# Shaping a minibinder against a FitA-like protein

Our target was a FitA-like ribbon-helix-helix domain-containing protein from Desulfovibrionaceae, possibly just one domain of it. Its binding site spanned helices, strands and loops, mixing hydrophobic surface with polar and charged groups.

Target sequence: MPTITIRNIDEPTVKALKALAKERGIPYNSVEELLRREIATLTQTEDASGSDLPITLYMTPALPRHYVAEREDGSRWLVLSTTTGKQAWASASEYKGNYDLERLPAYMAKLYLPED

Starting 64-residue minibinder: SRKLRRELRRKLRQFLMVAHMYNMAREAAENGPRPKEGAASAAALRKELLETFVEILDLYKALQ

This is the structural model for those sequences.
């Protein structure tokens, strides 16, 4: 099961992130700490409420920038990986593919819960 | 402000999701059955990762 982490990002990409922070006069470590706290929050939420959400998320590298969101009725939808909630569903389209999909951790599905 | 802090938290979560996808795309490029698709996905996701980070930096600075 994949675990969200920032520690697996390759060194050239981390160097680019550090350069962006330096360019703006922002300590990289300050932002890294915010990211770690957000990971801890997301992980704690998974432990507390996890597996009965009305959405299951999947991904495949063949569909960049998208997750596949499966609703309780079995319908599957493409949602942009860079949006959440109401915004993500406003641009969602029906998934018609047959790719091999990997299930994402349940706590990520909370970001795509349908609203009203 | 509360609005900026909510937006910052949203972008932090967006960055983590993109980072997760980026790492998976890199694994697919190296070890998966479709390495060219993985490499193309990784390149697109890296761009999105850097762009999202700039947005985080802008929000962080606005809150200082």
């Amino acid at each position: 099961m994949p675990t969200i982490t920032i520690r697996n990002i390759d060194e050239p990409t981390v160097k680019a992130l550090k350069a962006l922070a330096k360019e703006r006069g922002i300590p990289y470590n300050s932002v890294e700490e915010l990211l770690r706290r957000e990971i801890a929050t997301l992980t704690q939420t998974e432990d507390a409420s996890g597996s009965d959400l009305p959405i299951t998320l999947y991904m495949t590298p063949a569909l960049p920038r998208h997750y596949v969101a499966e609703r309780e009725d079995g319908s599957r939808w493409l949602v942009l990986s860079t949006t959440t909630g109401k915004q993500a569903w406003a641009s969602a389209s029906e998934y018609k593919g047959n790719y091999d999909l990997e299930r994402l951790p349940a706590y990520m599905a909370k970001l795509y819960l349908p609203e009203d | 402000s509360r609005k900026l802090r909510r937006e910052l938290r949203r972008k932090l979560r967006q960055f983590l999701m993109v980072a997760h996808m980026y790492n998976m795309a890199r694994e697919a490029a190296e070890n998966g059955p479709r390495p060219k698709e993985g490499a193309a996905s990784a390149a697109a996701l890296r761009k999105e990762l850097l762009e999202t980070f700039v947005e985080i930096l802008d929000l962080y600075k606005a809150l200082q």

Let's get our bearings. The binder's first helix lay against target residues including Leu35, Glu38 and Tyr67, while its second ran past target Leu17, Leu20 and Arg24. A script chose the mutations, applying them each time to the best design so far, which we'll call the incumbent. Every structure and every change in binding was predicted computationally, and none was confirmed by measurement.

## 1. L57F

For the L57F variant, predicted binding was weaker than the incumbent's. On the binder's second helix, Leu57 had nestled against target Leu20, Ala21, Arg24 and Ile26. Phenylalanine reached target Val31 but lost Leu20 and Arg24, suggesting that a rigid ring fitted this patch poorly.

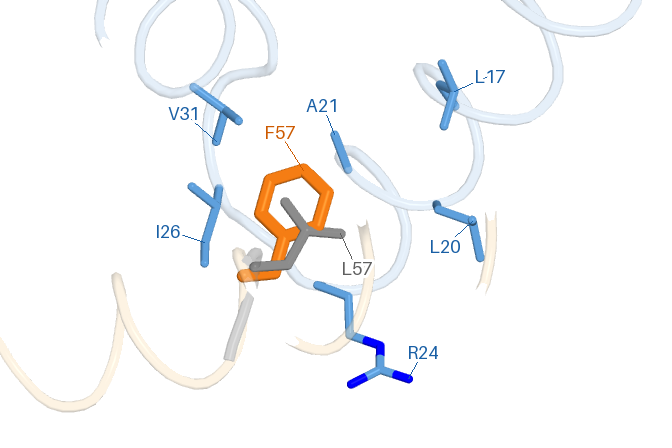
L57F, with the old side chain gray, the new one orange, and target residues including Leu20, Arg24 and Val31 blue. Dashes in these pictures mark polar contacts in a single prediction; the text counts only contacts that most of the models share.

## 2. L12F

Next came L12F, and modelled binding held. Leu12, on the binder's first helix, had touched target Leu34, Leu35 and Glu38. Phenylalanine kept these and added target Val31. Apparently there was room for a ring but no reward for it, so leucine stayed.

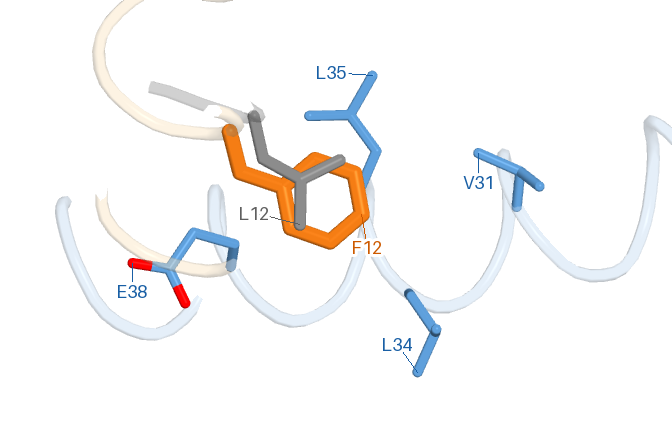
L12F beside target Val31, Leu34, Leu35 and Glu38.

## 3. L57M

The L57M variant was predicted to leave the binder just as able to bind the target. Methionine, hydrophobic and flexible, covered the same target residues as leucine: Leu20, Ala21, Arg24 and Ile26. A tie did not displace the incumbent.

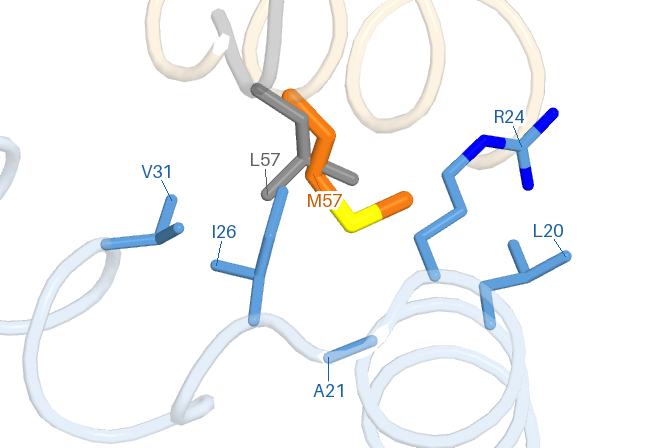
L57M among target Leu20, Ala21, Arg24 and Ile26.

## 4. A44D

The A44D variant kept its computed affinity. Neither alanine nor aspartate at this second-helix position made lasting contact with the target, which probably explains why the added charge mattered so little. We kept alanine.

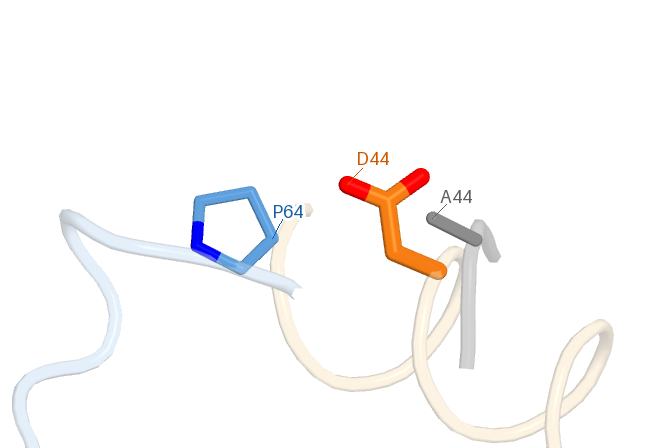
A44D shown with target Pro64.

## 5. M17I/M21F

In this model, M17I/M21F appeared to leave the binder no better or worse at binding. On its first helix, Met17 had made a backbone hydrogen bond to target Tyr67 and leaned on Tyr67, Met108, Leu111 and Tyr112. Isoleucine retained only target Met108. Binder Phe21, like the methionine it replaced, touched target Met59 and Tyr67. Perhaps the lost contacts were worth little, or perhaps one mutation offset the other. Neither was kept.

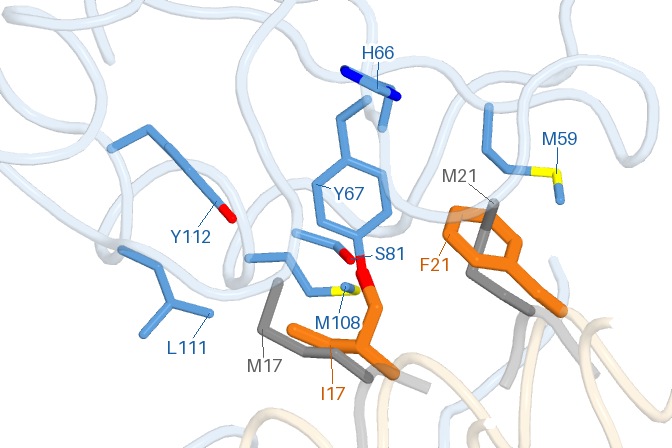
M17I/M21F with target Met59, Tyr67, Met108, Leu111 and Tyr112.

## 6. A25M

For the A25M variant, expected binding was on par with the incumbent's. Ala25, on the binder's first helix, had no stable partner, whereas the longer methionine reached target Met59 and Pro61. Notice that extra hydrophobic contact did not automatically pay. The incumbent stood.

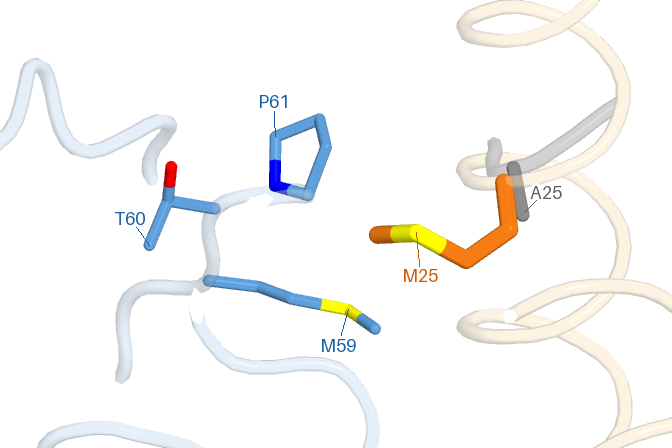
A25M near target Met59, Thr60 and Pro61.

## 7. M17S

With M17S, predicted binding improved, and this design became the incumbent. Serine gave up methionine's hydrophobic contacts but preserved the backbone hydrogen bond to target Tyr67. It added hydrogen bonds to target Tyr112 and the backbone of Ser81. Nearby, binder Val18 met target Thr82 and binder His20 met target Leu104, although binder Glu48 lost its salt bridge to target Arg65. One reading is that this spot, with polar groups within reach, suited a polar side chain better than a greasy one.

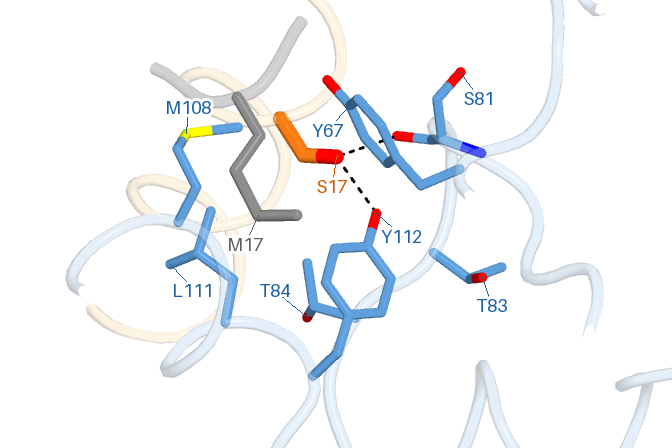
M17S with target Tyr67, Ser81, Met108 and Tyr112.

## 8. L12I

The L12I variant was computed to bind about as well as the incumbent. In this background, binder Leu12 touched target Leu34 and Leu35. Isoleucine, which branches closer to the backbone, touched target Leu35 and Glu38 instead. It looked like an even trade, and leucine remained.

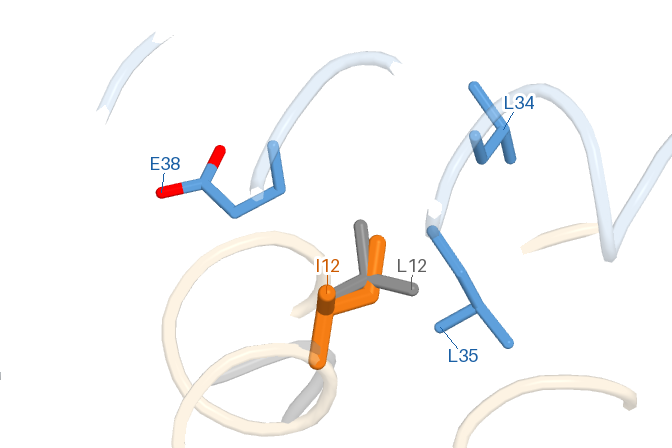
L12I beside target Leu34, Leu35 and Glu38.

## 9. R13Y/L45Y

The R13Y/L45Y variant lost predicted affinity and was dropped. Arg13, on the binder's first helix, had formed a salt bridge with target Glu38. Tyrosine still lay against target Glu38, Leu42 and Leu111, but offered a hydrogen bond in place of the charge pair.

On the binder's second helix, Leu45 had only grazed the target, while Tyr45 hydrogen-bonded to target Ser81 and the Arg65 backbone. Meanwhile, binder Met21 lost its backbone hydrogen bond to target Tyr67. The missing salt bridge is a plausible culprit, but we cannot separate the two mutations.

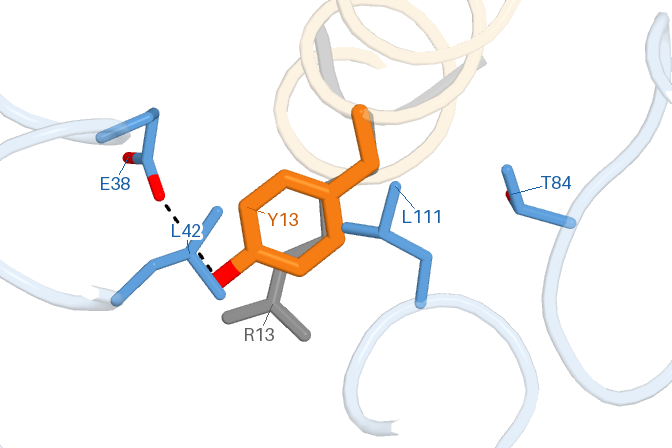
R13Y with target Glu38, Leu42, Thr84 and Leu111.

## 10. S17E

In the model, S17E appeared to make binding neither better nor worse. Glutamate lost serine's hydrogen bonds to target Tyr67, Ser81 and Tyr112, and merely brushed Met108 and Leu111. The contacts don't explain this tie, and it should make us wary of crediting serine's particular bonds. Being polar, as both residues are, may have mattered more. Serine stayed.

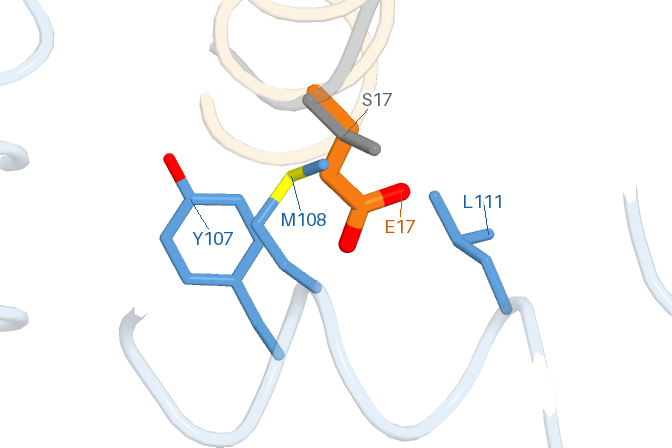
S17E, with the old binder laid onto the new pose, beside target Tyr107, Met108 and Leu111.

## 11. R34K/E48L

For R34K/E48L, expected binding was weaker than the incumbent's, so neither mutation went forward. Arg34, in the binder's loop, had skimmed target Ala62, and lysine found no regular partner. On the binder's second helix, Leu48 touched target Thr82 just as Glu48 had. Removing a negative charge near target Arg65 might have hurt, but this incumbent showed no salt bridge there, so the cause remained unclear.

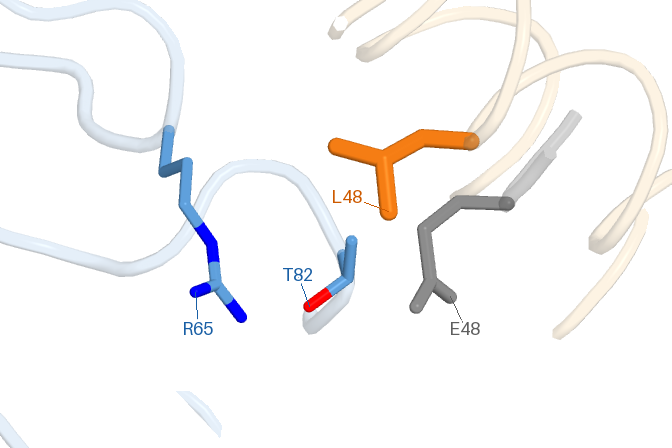
E48L with target Arg65 and Thr82.

## 12. R34D

Then came R34D, and computed binding held steady. Aspartate lost arginine's glancing contact with target Ala62. Since even a charge reversal was tolerated, this loop position probably contributed little. The incumbent was unchanged.

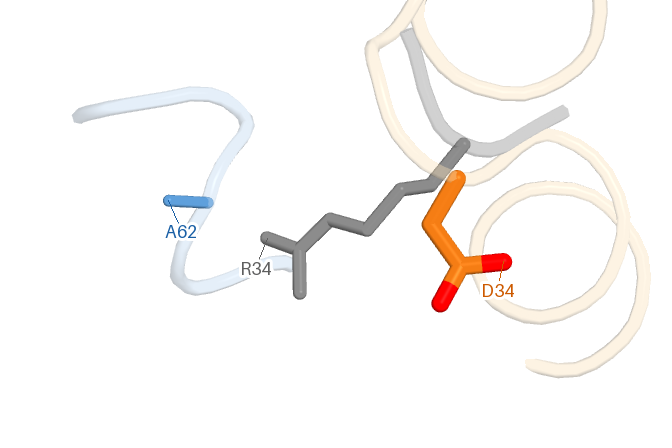
R34D shown with target Ala62.

## 13. Y60F

The Y60F variant was predicted to leave the binder equally able to bind. Near the end of its second helix, either ring rested on target Ile26, Ser30 and Leu34. Tyrosine's hydroxyl therefore seemed dispensable, though with nothing gained, tyrosine stayed.

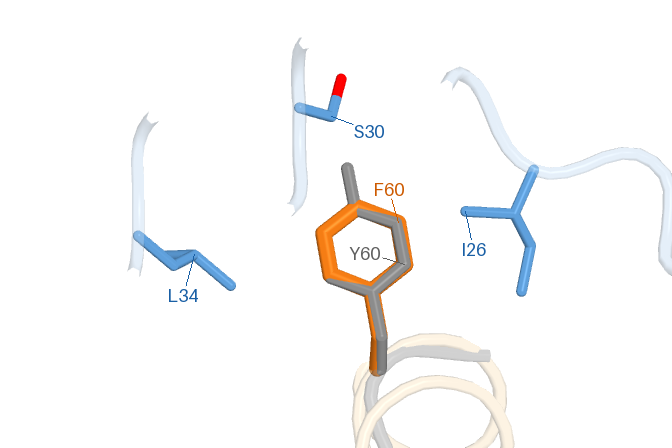
Y60F against target Ile26, Ser30 and Leu34.

## 14. L57M

The L57M variant, now built on M17S, gained predicted affinity and became the incumbent. Methionine again matched leucine's contacts with target Leu20, Ala21, Arg24 and Ile26. Elsewhere, binder Lys61 reached target Ile26, binder Leu12 met target Glu38, and binder Arg10 hydrogen-bonded to target Gln87.

Remember that this same mutation had tied in the starting design. Perhaps methionine's flexibility helped only once M17S had altered how the binder sat, although the local contacts alone don't account for the difference.

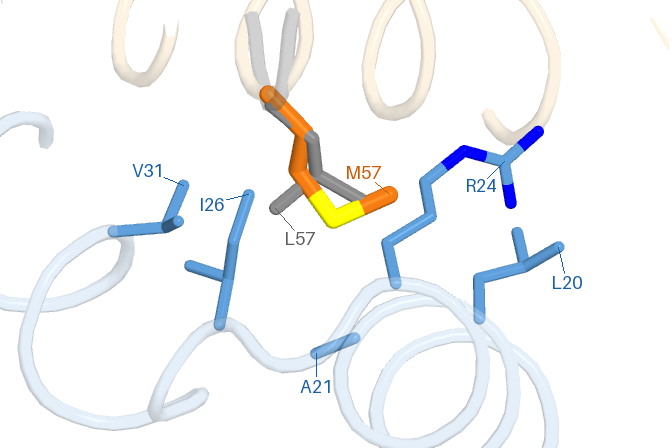
L57M with target Leu20, Ala21, Arg24, Ile26 and Val31.

## 15. F53H

In this model, F53H left the binder far worse at binding the target. Phe53, on the binder's second helix, had sat among target Leu17, Leu20, Tyr28 and Val31. Histidine held on to only Leu17 and Val31 of that cluster. A smaller, more polar ring likely filled the space poorly and was costly to bury away from water. We kept phenylalanine.

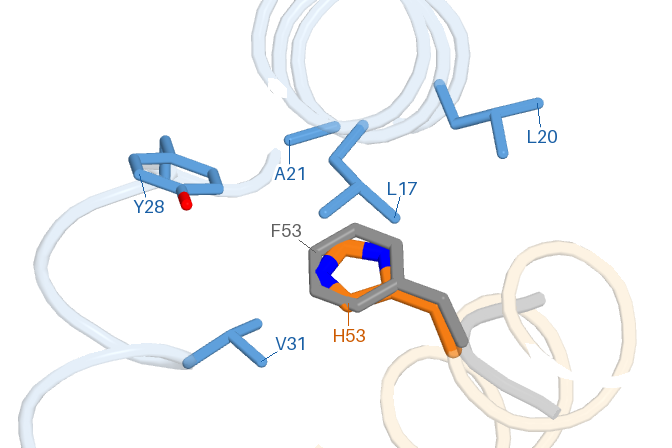
F53H among target Leu17, Leu20, Tyr28 and Val31.

## 16. E30K/M57L

For E30K/M57L, predicted binding fell below the incumbent's, and the pair was set aside. Position 30, on the binder's first helix, had no persistent target contact with either charge. Binder Leu57 retained methionine's partners, but the contacts from binder Arg10 to target Gln87 and binder Leu12 to target Glu38 disappeared. That fitted a preference for methionine in this background, though the charge reversal could also have contributed.

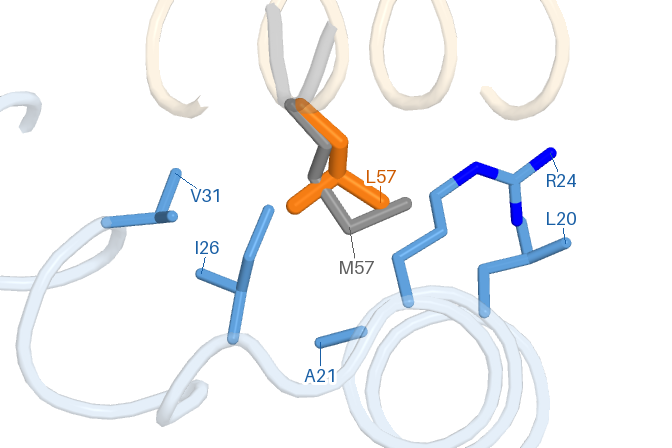
M57L with target Leu20, Ala21, Arg24 and Ile26.

## 17. Q14E/S41N

With Q14E/S41N, modelled binding improved, and both mutations entered the incumbent. Gln14, on the binder's first helix, had touched target Thr82 and hydrogen-bonded to its backbone. Glutamate, which lacks that amide donor, lay against target Thr83 and Thr84 instead. On the binder's second helix, Asn41 touched target Pro64 as serine had. The shift along the threonine loop may have helped, but neither mutation was tested alone.

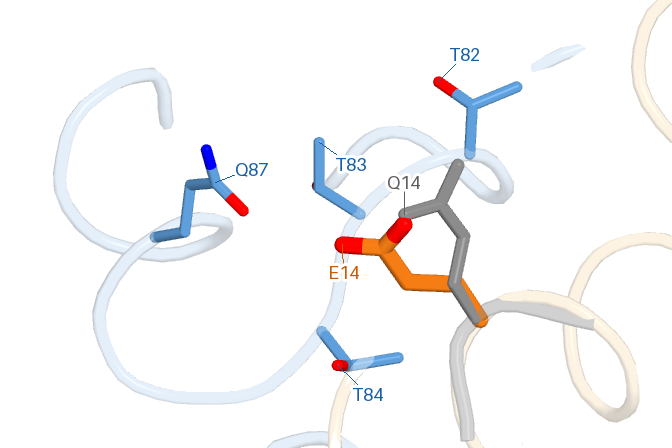
Q14E beside target Thr82, Thr83, Thr84 and Gln87.

## 18. A19Y

The A19Y variant was predicted to leave the binder less able to bind. Ala19, on its first helix, had only faint contact with target Thr5 and Ile9. Tyrosine pressed against target Ile4 and Ile9 and hydrogen-bonded to the Thr5 backbone, yet binder Phe15 lost target Leu17. The bulky ring may have disturbed the neighbouring fit, and alanine stayed.

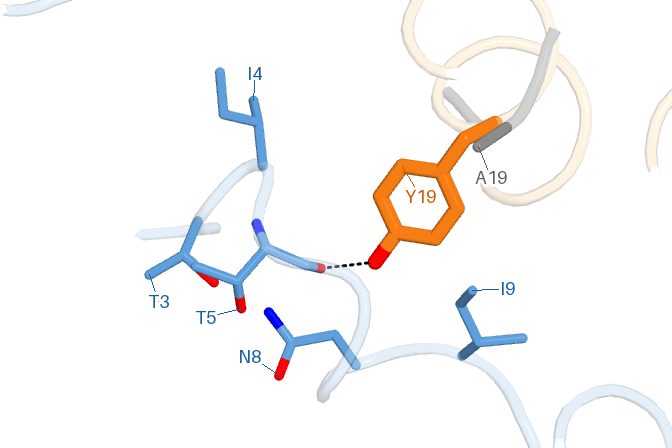
A19Y near target Ile4, Thr5, Asn8 and Ile9.

## What the target wanted

The best design overall was the seventeenth, carrying Q14E/M17S/S41N/L57M. Its predicted binding was far better than the starting design's, and its interface was modelled with confidence.

Final sequence: SRKLRRELRRKLREFLSVAHMYNMAREAAENGPRPKEGAANAAALRKELLETFVEIMDLYKALQ

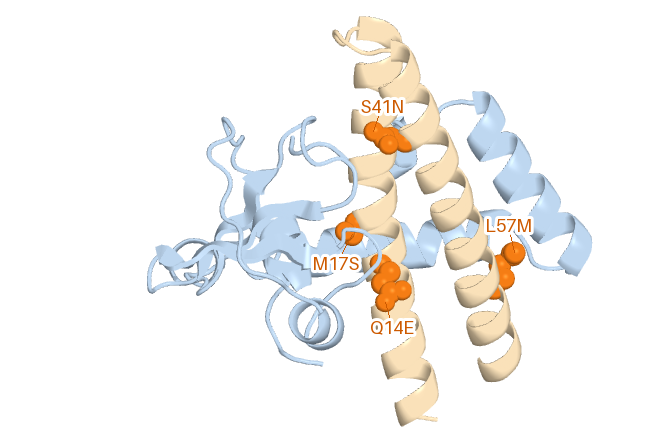
The whole final complex, with the target pale blue, the binder pale orange, and the side chains changed by Q14E/M17S/S41N/L57M as orange spheres.

So what should we take away? On the binder's second helix, the predictions favored a hydrophobic face. That meant Phe53 among target Leu17, Leu20, Tyr28 and Val31, a flexible methionine at binder position 57 once Ser17 was present, and either tyrosine or phenylalanine at 60.

On the binder's first helix, hydrophobic Leu12, Phe15 and Leu16 gathered around target Leu35, while the binder's positively charged Arg13 paired with target Glu38. The predictions favored a polar residue at binder position 17, with serine and glutamate comparable. Binder Glu14 and Asn41 were favored as a pair, both facing target loops.

The predictions argued against histidine at binder position 53, bulky rings at 19 or 57, and the combinations R13Y/L45Y, R34K/E48L and E30K/M57L. Added contacts alone were a poor guide: this target appeared to favor side chains whose shape and polarity suited their surroundings.